# A nanobody against a PemK/MazF family toxin

An arginine flanked by a lysine and another arginine gave a strongly basic character to one strand of this site. The target was a type II toxin-antitoxin system PemK/MazF family toxin from Planctomycetota. All structures and binding outcomes here were predicted computationally, not measured.

Target sequence: MPSTTTCKTGDVVLVRFPFTDLTTHKRRPVLVVSPNEFSARHGDIVIVPLTSRAQGREFQLDKWREAGLINPTWLKALIATVAESLVEKRLGSLHPKDEGKVASVLGTLIEAKFIG

Starting nanobody: QVQLVESGGGLVQPGGSLRLSCAASGSISSLDAVGWYRQAPGKQRELVAHISSSGSTYYADSVKGRFTISRDNAKNTVYLQMNSLKPEDTAVYYCNELLRVDDGGETGFVTSIDSWGQGTQVTVSS

In silico complex, binder last:
Amino acid sequence: MPSTTTCKTGDVVLVRFPFTDLTTHKRRPVLVVSPNEFSARHGDIVIVPLTSRAQGREFQLDKWREAGLINPTWLKALIATVAESLVEKRLGSLHPKDEGKVASVLGTLIEAKFIG
Amino acid sequence: QVQLVESGGGLVQPGGSLRLSCAASGSISSLDAVGWYRQAPGKQRELVAHISSSGSTYYADSVKGRFTISRDNAKNTVYLQMNSLKPEDTAVYYCNELLRVDDGGETGFVTSIDSWGQGTQVTVSS
Repeated sequence: MPSTTTCKTGDVVLVRFPFTDLTTHKRRPVLVVSPNEFSARHGDIVIVPLTSRAQGREFQLDKWREAGLINPTWLKALIATVAESLVEKRLGSLHPKDEGKVASVLGTLIEAKFIG
Repeated sequence: QVQLVESGGGLVQPGGSLRLSCAASGSISSLDAVGWYRQAPGKQRELVAHISSSGSTYYADSVKGRFTISRDNAKNTVYLQMNSLKPEDTAVYYCNELLRVDDGGETGFVTSIDSWGQGTQVTVSS
């Protein structure tokens, strides 16, 4: 059984992180979007939170079951860097058919001229 | 680490009944919830029912009124009573731990794909 201290790009993991109120730690499923090299060098991961509260169709994963999720699931249009030590458990991995959707959502958050 | 083992599957005729057991290696009171899933040939694994540590239940629409999930803390076992079985219920049935989350949604649970067991086969045919 793998430790919760090492994550790979595309993993869906459970983290405890106060995303909104900063006063309580909530367990939330998130997608790891950072390169493996980033995690190895910094001990951090860059994540996009996942939610079962409906968003737009363009945020909905098509293959959410394969990621360990039990309901239709959407990407949140939000990005954060968190310590890898906050990862509690690996749930699954993003299915390749959803990669384009993730790329599109990230493109709405980051201006193209800032991406190399 | 609590391990879950499925049993109780078999061959039954349409309209029959079967009770599946999900036996835990430790206390099921320590788990946020336990869920039953099924996977028919050529289909995706789907959630059938779950029961939380507080006793709250969920059922997929396809089984409501026919299946009942229950728990026996003394025996560390979660049961799925399946009544009025149909050929469409034919599948391998799996149980797995569900982990409570605050994701803004209605159910508040997730699972890990790394912890699936061998399952138990249910076949409904005449």

Numbering is sequential along each chain and follows no antibody scheme. In the starting model, that arginine, target Arg27, met both CDR1 and CDR3 of the binder, and CDR3 also ran along the target strand from Lys89 to Gly92. Each round was compared with the reference, the best design up to that point.

## CDR1 and the middle of CDR3

In round 1, Asp32Leu made predicted binding much weaker. Binder Asp32 had formed a salt bridge with target Arg27, and the variant could not be placed reliably. Putting a hydrocarbon side chain where the arginine had a charged partner was a plausible cause.

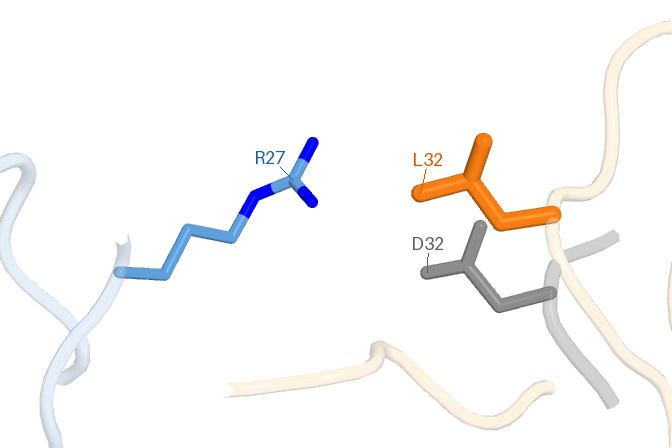
Asp32Leu beside target Arg27, with the old side chain gray, the new one orange and the target blue. Only one of the repeated predictions is pictured each time, with dashes for its possible hydrogen bonds; some don't hold up in repeat predictions, and the text doesn't count them.

Thr107Gly, in round 2, left predicted binding about the same. Binder Thr107 had rested against target Asn71, whereas glycine only grazed Asn71 and Ser52. That packing apparently contributed little, and the starting design remained the reference.

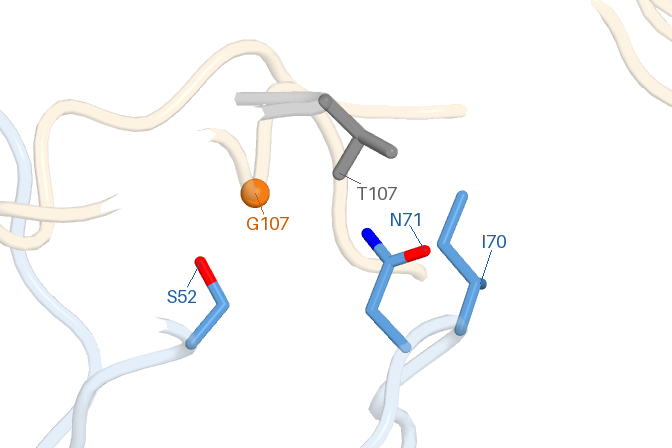
Thr107Gly with target Ser52, Ile70 and Asn71.

Round 3 tried Asp32Gln, which was predicted to impair binding. The neutral amide made only glancing contact with target Arg27, and binder Ser112 lost its packing against target Lys89. Together with round 1, this suggested that position 32 needed negative charge as well as polarity.

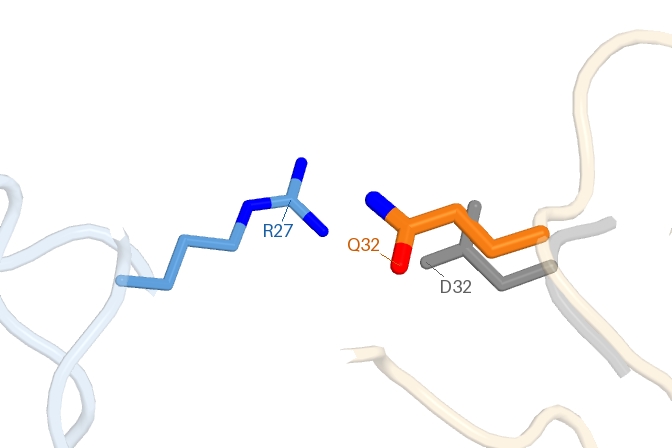
Asp32Gln with target Arg27.

## The two sides of CDR3

In round 4, Leu99Tyr + Val101Ile + Asp114Tyr was predicted to boost binding greatly. Binder Tyr99 kept leucine's contacts with target Leu14 and Lys89 and also reached Leu91. Binder Ile101 stayed against target Arg27 and Pro29 but no longer met Leu14. Binder Tyr114 replaced the salt bridge to target Arg90 with a hydrogen bond and lay across Arg90, Leu91 and Gly92.

Broader coverage by the aromatic rings may have outweighed the lost charge pair, though no edit was tested alone. All three entered the new reference.

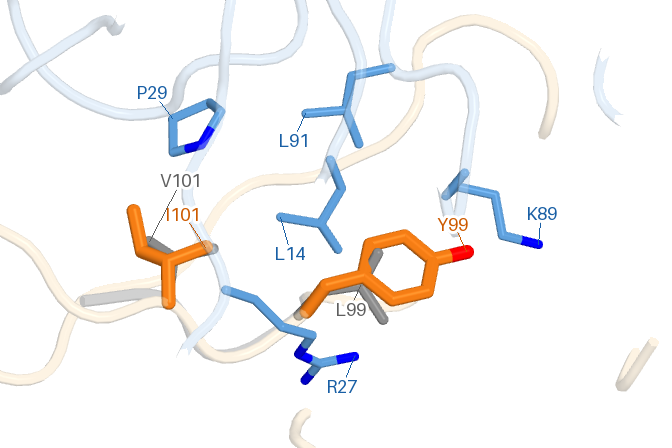
Leu99Tyr + Val101Ile with target Leu14, Arg27, Pro29, Lys89 and Leu91.

Thr111Gly + Ser112Pro + Tyr114Arg gave far weaker predicted binding in round 5. In the reference, binder Thr111 and Ser112 had hydrogen-bonded to the target backbone at Gly68 and Arg90, respectively. The variant yielded no trustworthy arrangement. Glycine's flexibility, proline's inability to donate a hydrogen bond, or repulsion between the new arginine and target Arg90 could each have contributed.

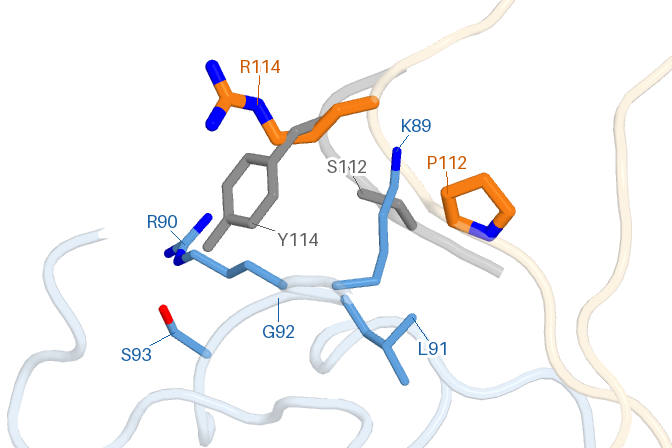
Ser112Pro + Tyr114Arg along the target strand from Lys89 to Ser93.

Round 6, Tyr99Asn + Ile101Asn + Phe109Met, was predicted to diminish binding sharply, and the modelled complex was uncertain. Binder Phe109 had only brushed target Ile70, so the likelier cost lay at positions 99 and 101, where small amides would poorly cover target Leu14, Leu91 and Pro29.

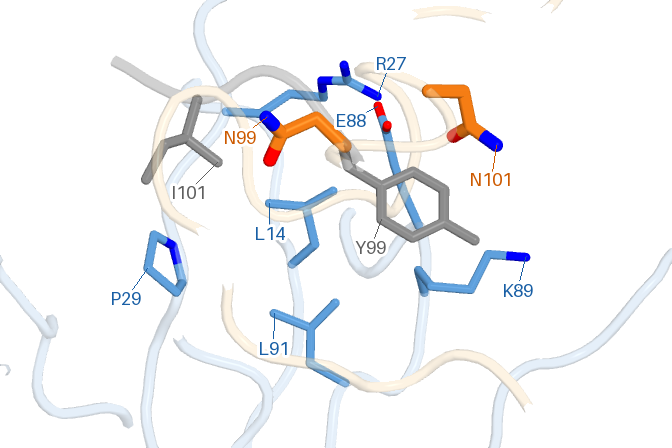
Tyr99Asn + Ile101Asn laid onto the reference pose, near target Leu14, Arg27, Pro29, Lys89 and Leu91.

## The CDR3 tip and its approach

With Asp103Gln in round 7, predicted binding was weaker. Binder Asp103 had packed against target Thr51 and hydrogen-bonded to Thr51, Ser52 and the Ser52 backbone. Glutamine bonded to and rested against Ser52 alone. The short carboxylate seemed better matched to this cluster of hydrogen-bond donors.

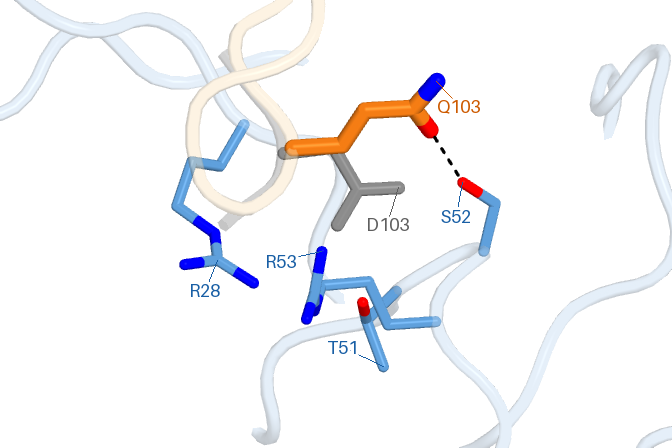
Asp103Gln with target Arg28, Thr51, Ser52 and Arg53.

Round 8 combined Tyr99Trp + Ile101Tyr + Asp103Arg and was predicted to impair binding severely. Binder Trp99 lost target Leu91, while Tyr101 retained target Arg27 and Pro29. Binder Arg103 left target Thr51 and Ser52 to lie against the like-charged Arg28. Binder Glu106 took up hydrogen bonds at the vacated spot, apparently without compensating for the combined changes.

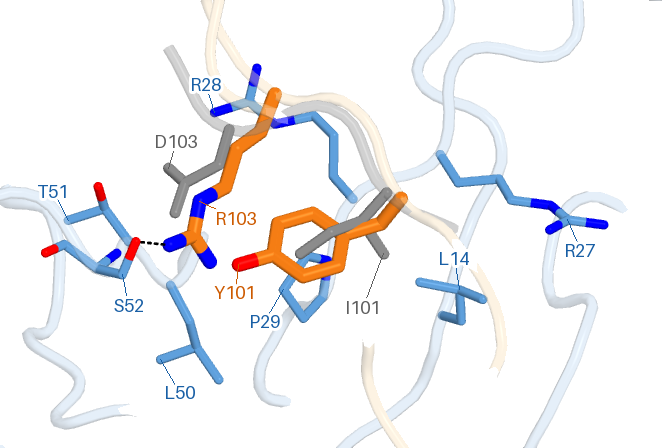
Ile101Tyr + Asp103Arg with target Arg27, Arg28, Pro29, Thr51 and Ser52.

Tyr99Trp + Asp102Asn + Asp103Tyr, in round 9, made predicted binding much weaker and left the binder's placement unresolved. The edits removed negative charge beside target Lys26 and put a bulky ring where a carboxylate had bonded to target Thr51 and Ser52. Either could have mattered, as could the tryptophan.

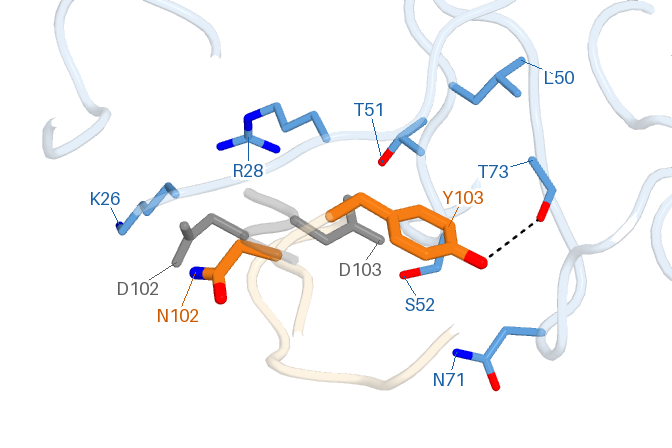
Asp102Asn + Asp103Tyr with target Lys26, Arg28, Thr51 and Ser52.

In round 10, Tyr99Glu + Ile101Trp + Ser112Ile was predicted to diminish binding greatly. Without a dependable model, only the old contacts offered clues. Glutamate brought charge to a position facing target Leu14 and Leu91, tryptophan may have crowded target Pro29, and isoleucine lacked the hydroxyl that had bonded to the backbone of target Arg90.

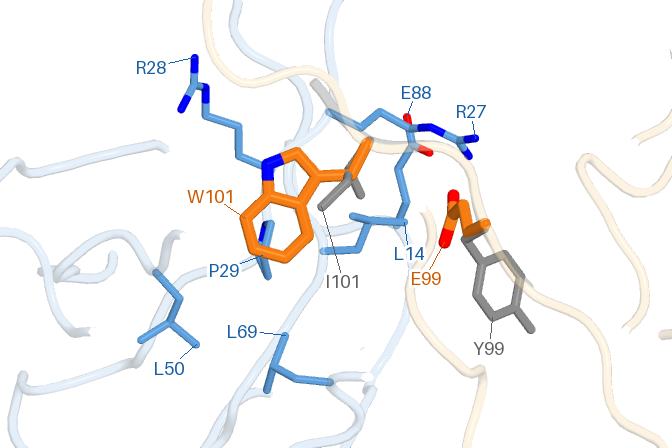
Tyr99Glu + Ile101Trp laid onto the reference pose, near target Leu14, Arg27, Arg28 and Pro29.

Round 11 introduced Gly104Asp, and predicted binding was stronger. Glycine had offered a backbone hydrogen bond to target Arg53, whereas aspartate formed salt bridges with target Arg28 and Lys76. Arg28 also gained a salt bridge from binder Asp103 and packing from Ile101, while losing its bond to the backbone of binder Asp102. The added acid probably complemented this basic patch, and Asp104 was carried into the reference.

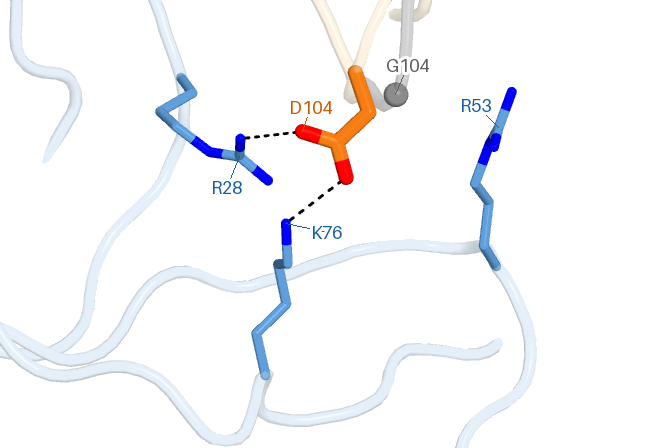
Gly104Asp with target Arg28, Arg53 and Lys76.

## The returning strand of CDR3 and its neighbours

Thr111Lys was predicted to impair binding severely in round 12. Lysine preserved threonine's backbone hydrogen bond and packing with target Gly68. Elsewhere, binder Gln44 lost target Arg65 and binder Ile101 lost target Arg28, but new contacts appeared, including a hydrogen bond from binder Tyr114 to target Ser93. These shifts did not clearly explain so large a drop.

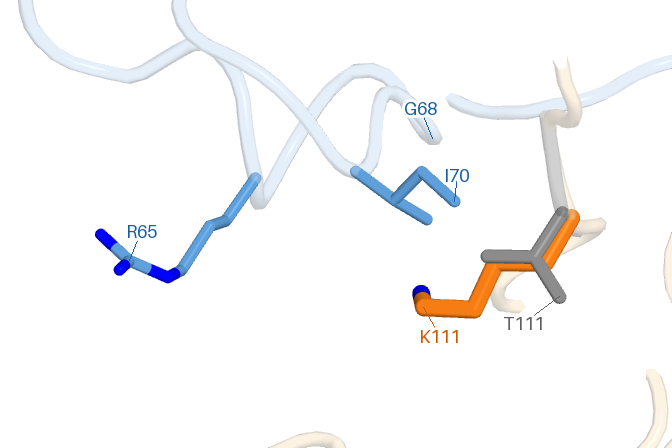
Thr111Lys with target Arg65, Gly68 and Ile70.

Round 13, Arg100Glu + Thr111Ser + Ile113Glu, gave weaker predicted binding. All three positions kept their backbone hydrogen bonds, but binder Glu113 lay against target Gly68, where isoleucine had covered Glu66 and Gly92. Binder Asp103 also lost its salt bridge with target Arg28. An acid near target Glu66 may have been unfavorable, although its effect was not isolated.

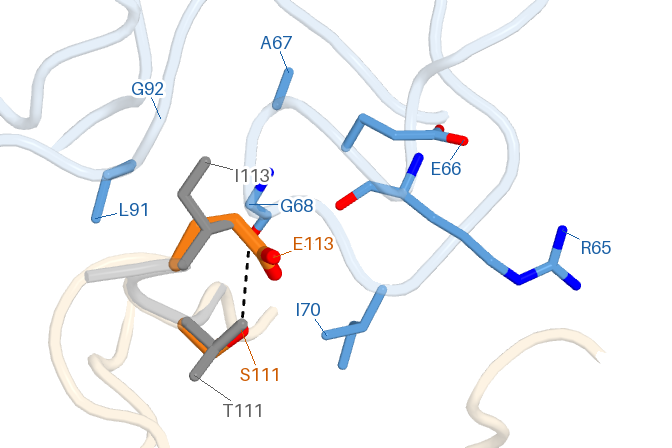
Thr111Ser + Ile113Glu with target Glu66, Gly68, Leu91 and Gly92.

In round 14, Ser112Gly was predicted to diminish binding sharply. Serine's hydrogen bond to the backbone of target Arg90 disappeared, and glycine took over the backbone pairing with target Gly68 from binder Thr111. Binder Val110 also came away from target Pro29. The serine may therefore have helped hold this stretch in register.

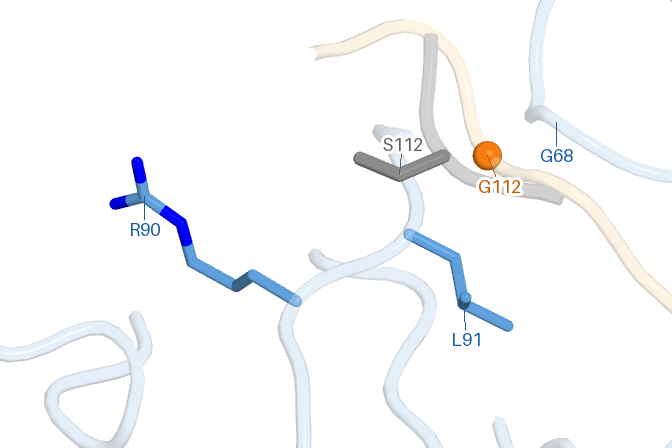
Ser112Gly with target Gly68, Arg90 and Leu91.

Ile101Lys + Ser112Asp + Tyr114Phe led to weaker predicted binding in round 15. Binder Lys101 kept target Pro29 and bonded to Ser52, but gave up packing against Arg27 and Arg28. Binder Asp112 traded the bond to the target Arg90 backbone for a salt bridge with Lys89, while Phe114 packed as tyrosine had. The new polar contacts apparently did not offset the losses, which included the bridge from binder Asp103 to target Arg28.

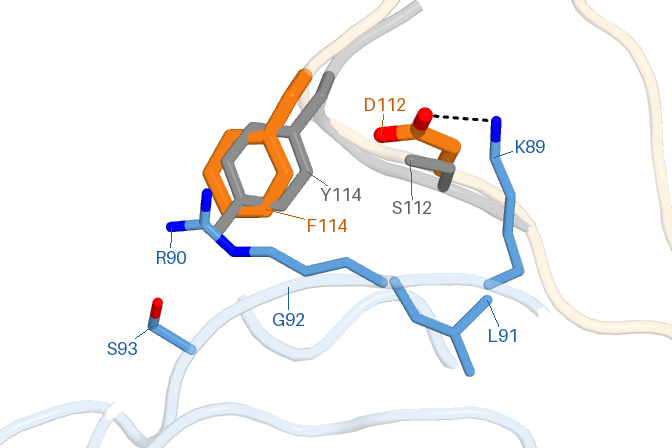
Ser112Asp + Tyr114Phe along the target strand from Lys89 to Ser93.

Round 16 tested Asp104Glu + Ser112Gln + Tyr114Phe, which was predicted to impair binding. The longer binder Glu104 kept target Lys76 and reached Thr51 and Arg53, but left Arg28. Binder Gln112 rested on target Leu91 without serine's hydrogen bond, and Phe114 preserved the ring contacts. Binder Asp102 and Asp103 lost their salt bridges to target Lys26 and Arg28, suggesting that side-chain reach mattered as well as charge.

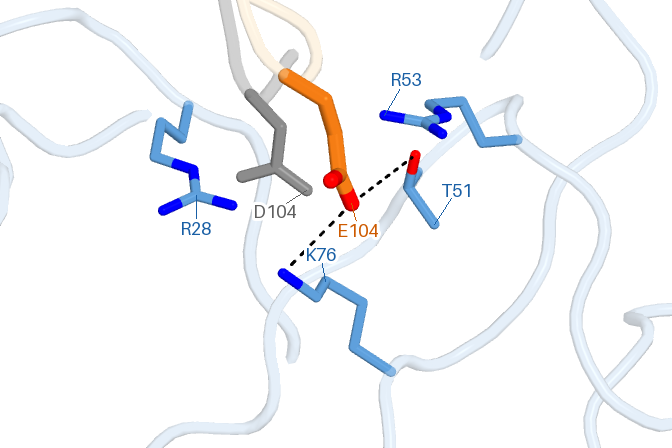
Asp104Glu with target Arg28, Thr51, Arg53 and Lys76.

## The whole interface

The best design was the reference from round 11, carrying Leu99Tyr + Val101Ile + Gly104Asp + Asp114Tyr. Its interface was modelled with confidence, and its predicted binding was far stronger than that of the starting nanobody.

Final nanobody: QVQLVESGGGLVQPGGSLRLSCAASGSISSLDAVGWYRQAPGKQRELVAHISSSGSTYYADSVKGRFTISRDNAKNTVYLQMNSLKPEDTAVYYCNELYRIDDDGETGFVTSIYSWGQGTQVTVSS

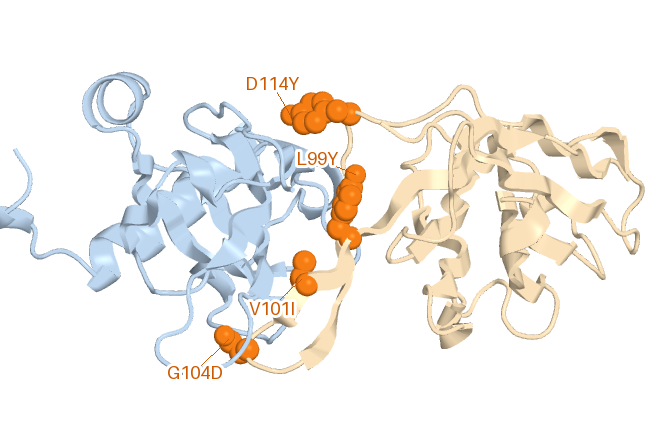
The final complex, with the target pale blue, the binder pale orange and side chains that differ from the start as orange spheres.

The predictions favored acidic binder residues facing the target's basic ones: Asp32 at Arg27, Asp102 at Lys26, Asp103 at Arg28 and the Thr51 and Ser52 donors, and Asp104 at Arg28 and Lys76. They also favored aromatic and hydrophobic cover, supported as a set: binder Tyr99 over target Leu14 and Lys89, Ile101 over target Arg27 to Pro29, and Tyr114 over target Arg90 to Gly92.

Along the returning strand, the models preferred small hydroxyl-bearing side chains at binder positions 111 and 112 and a hydrophobic one at 113, in a stretch hydrogen-bonded to the target backbone. They disfavored removing the charge at 32 or 103, lysine at 111 and glycine at 112, as well as combinations that put strongly polar or oversized side chains at 99 and 101.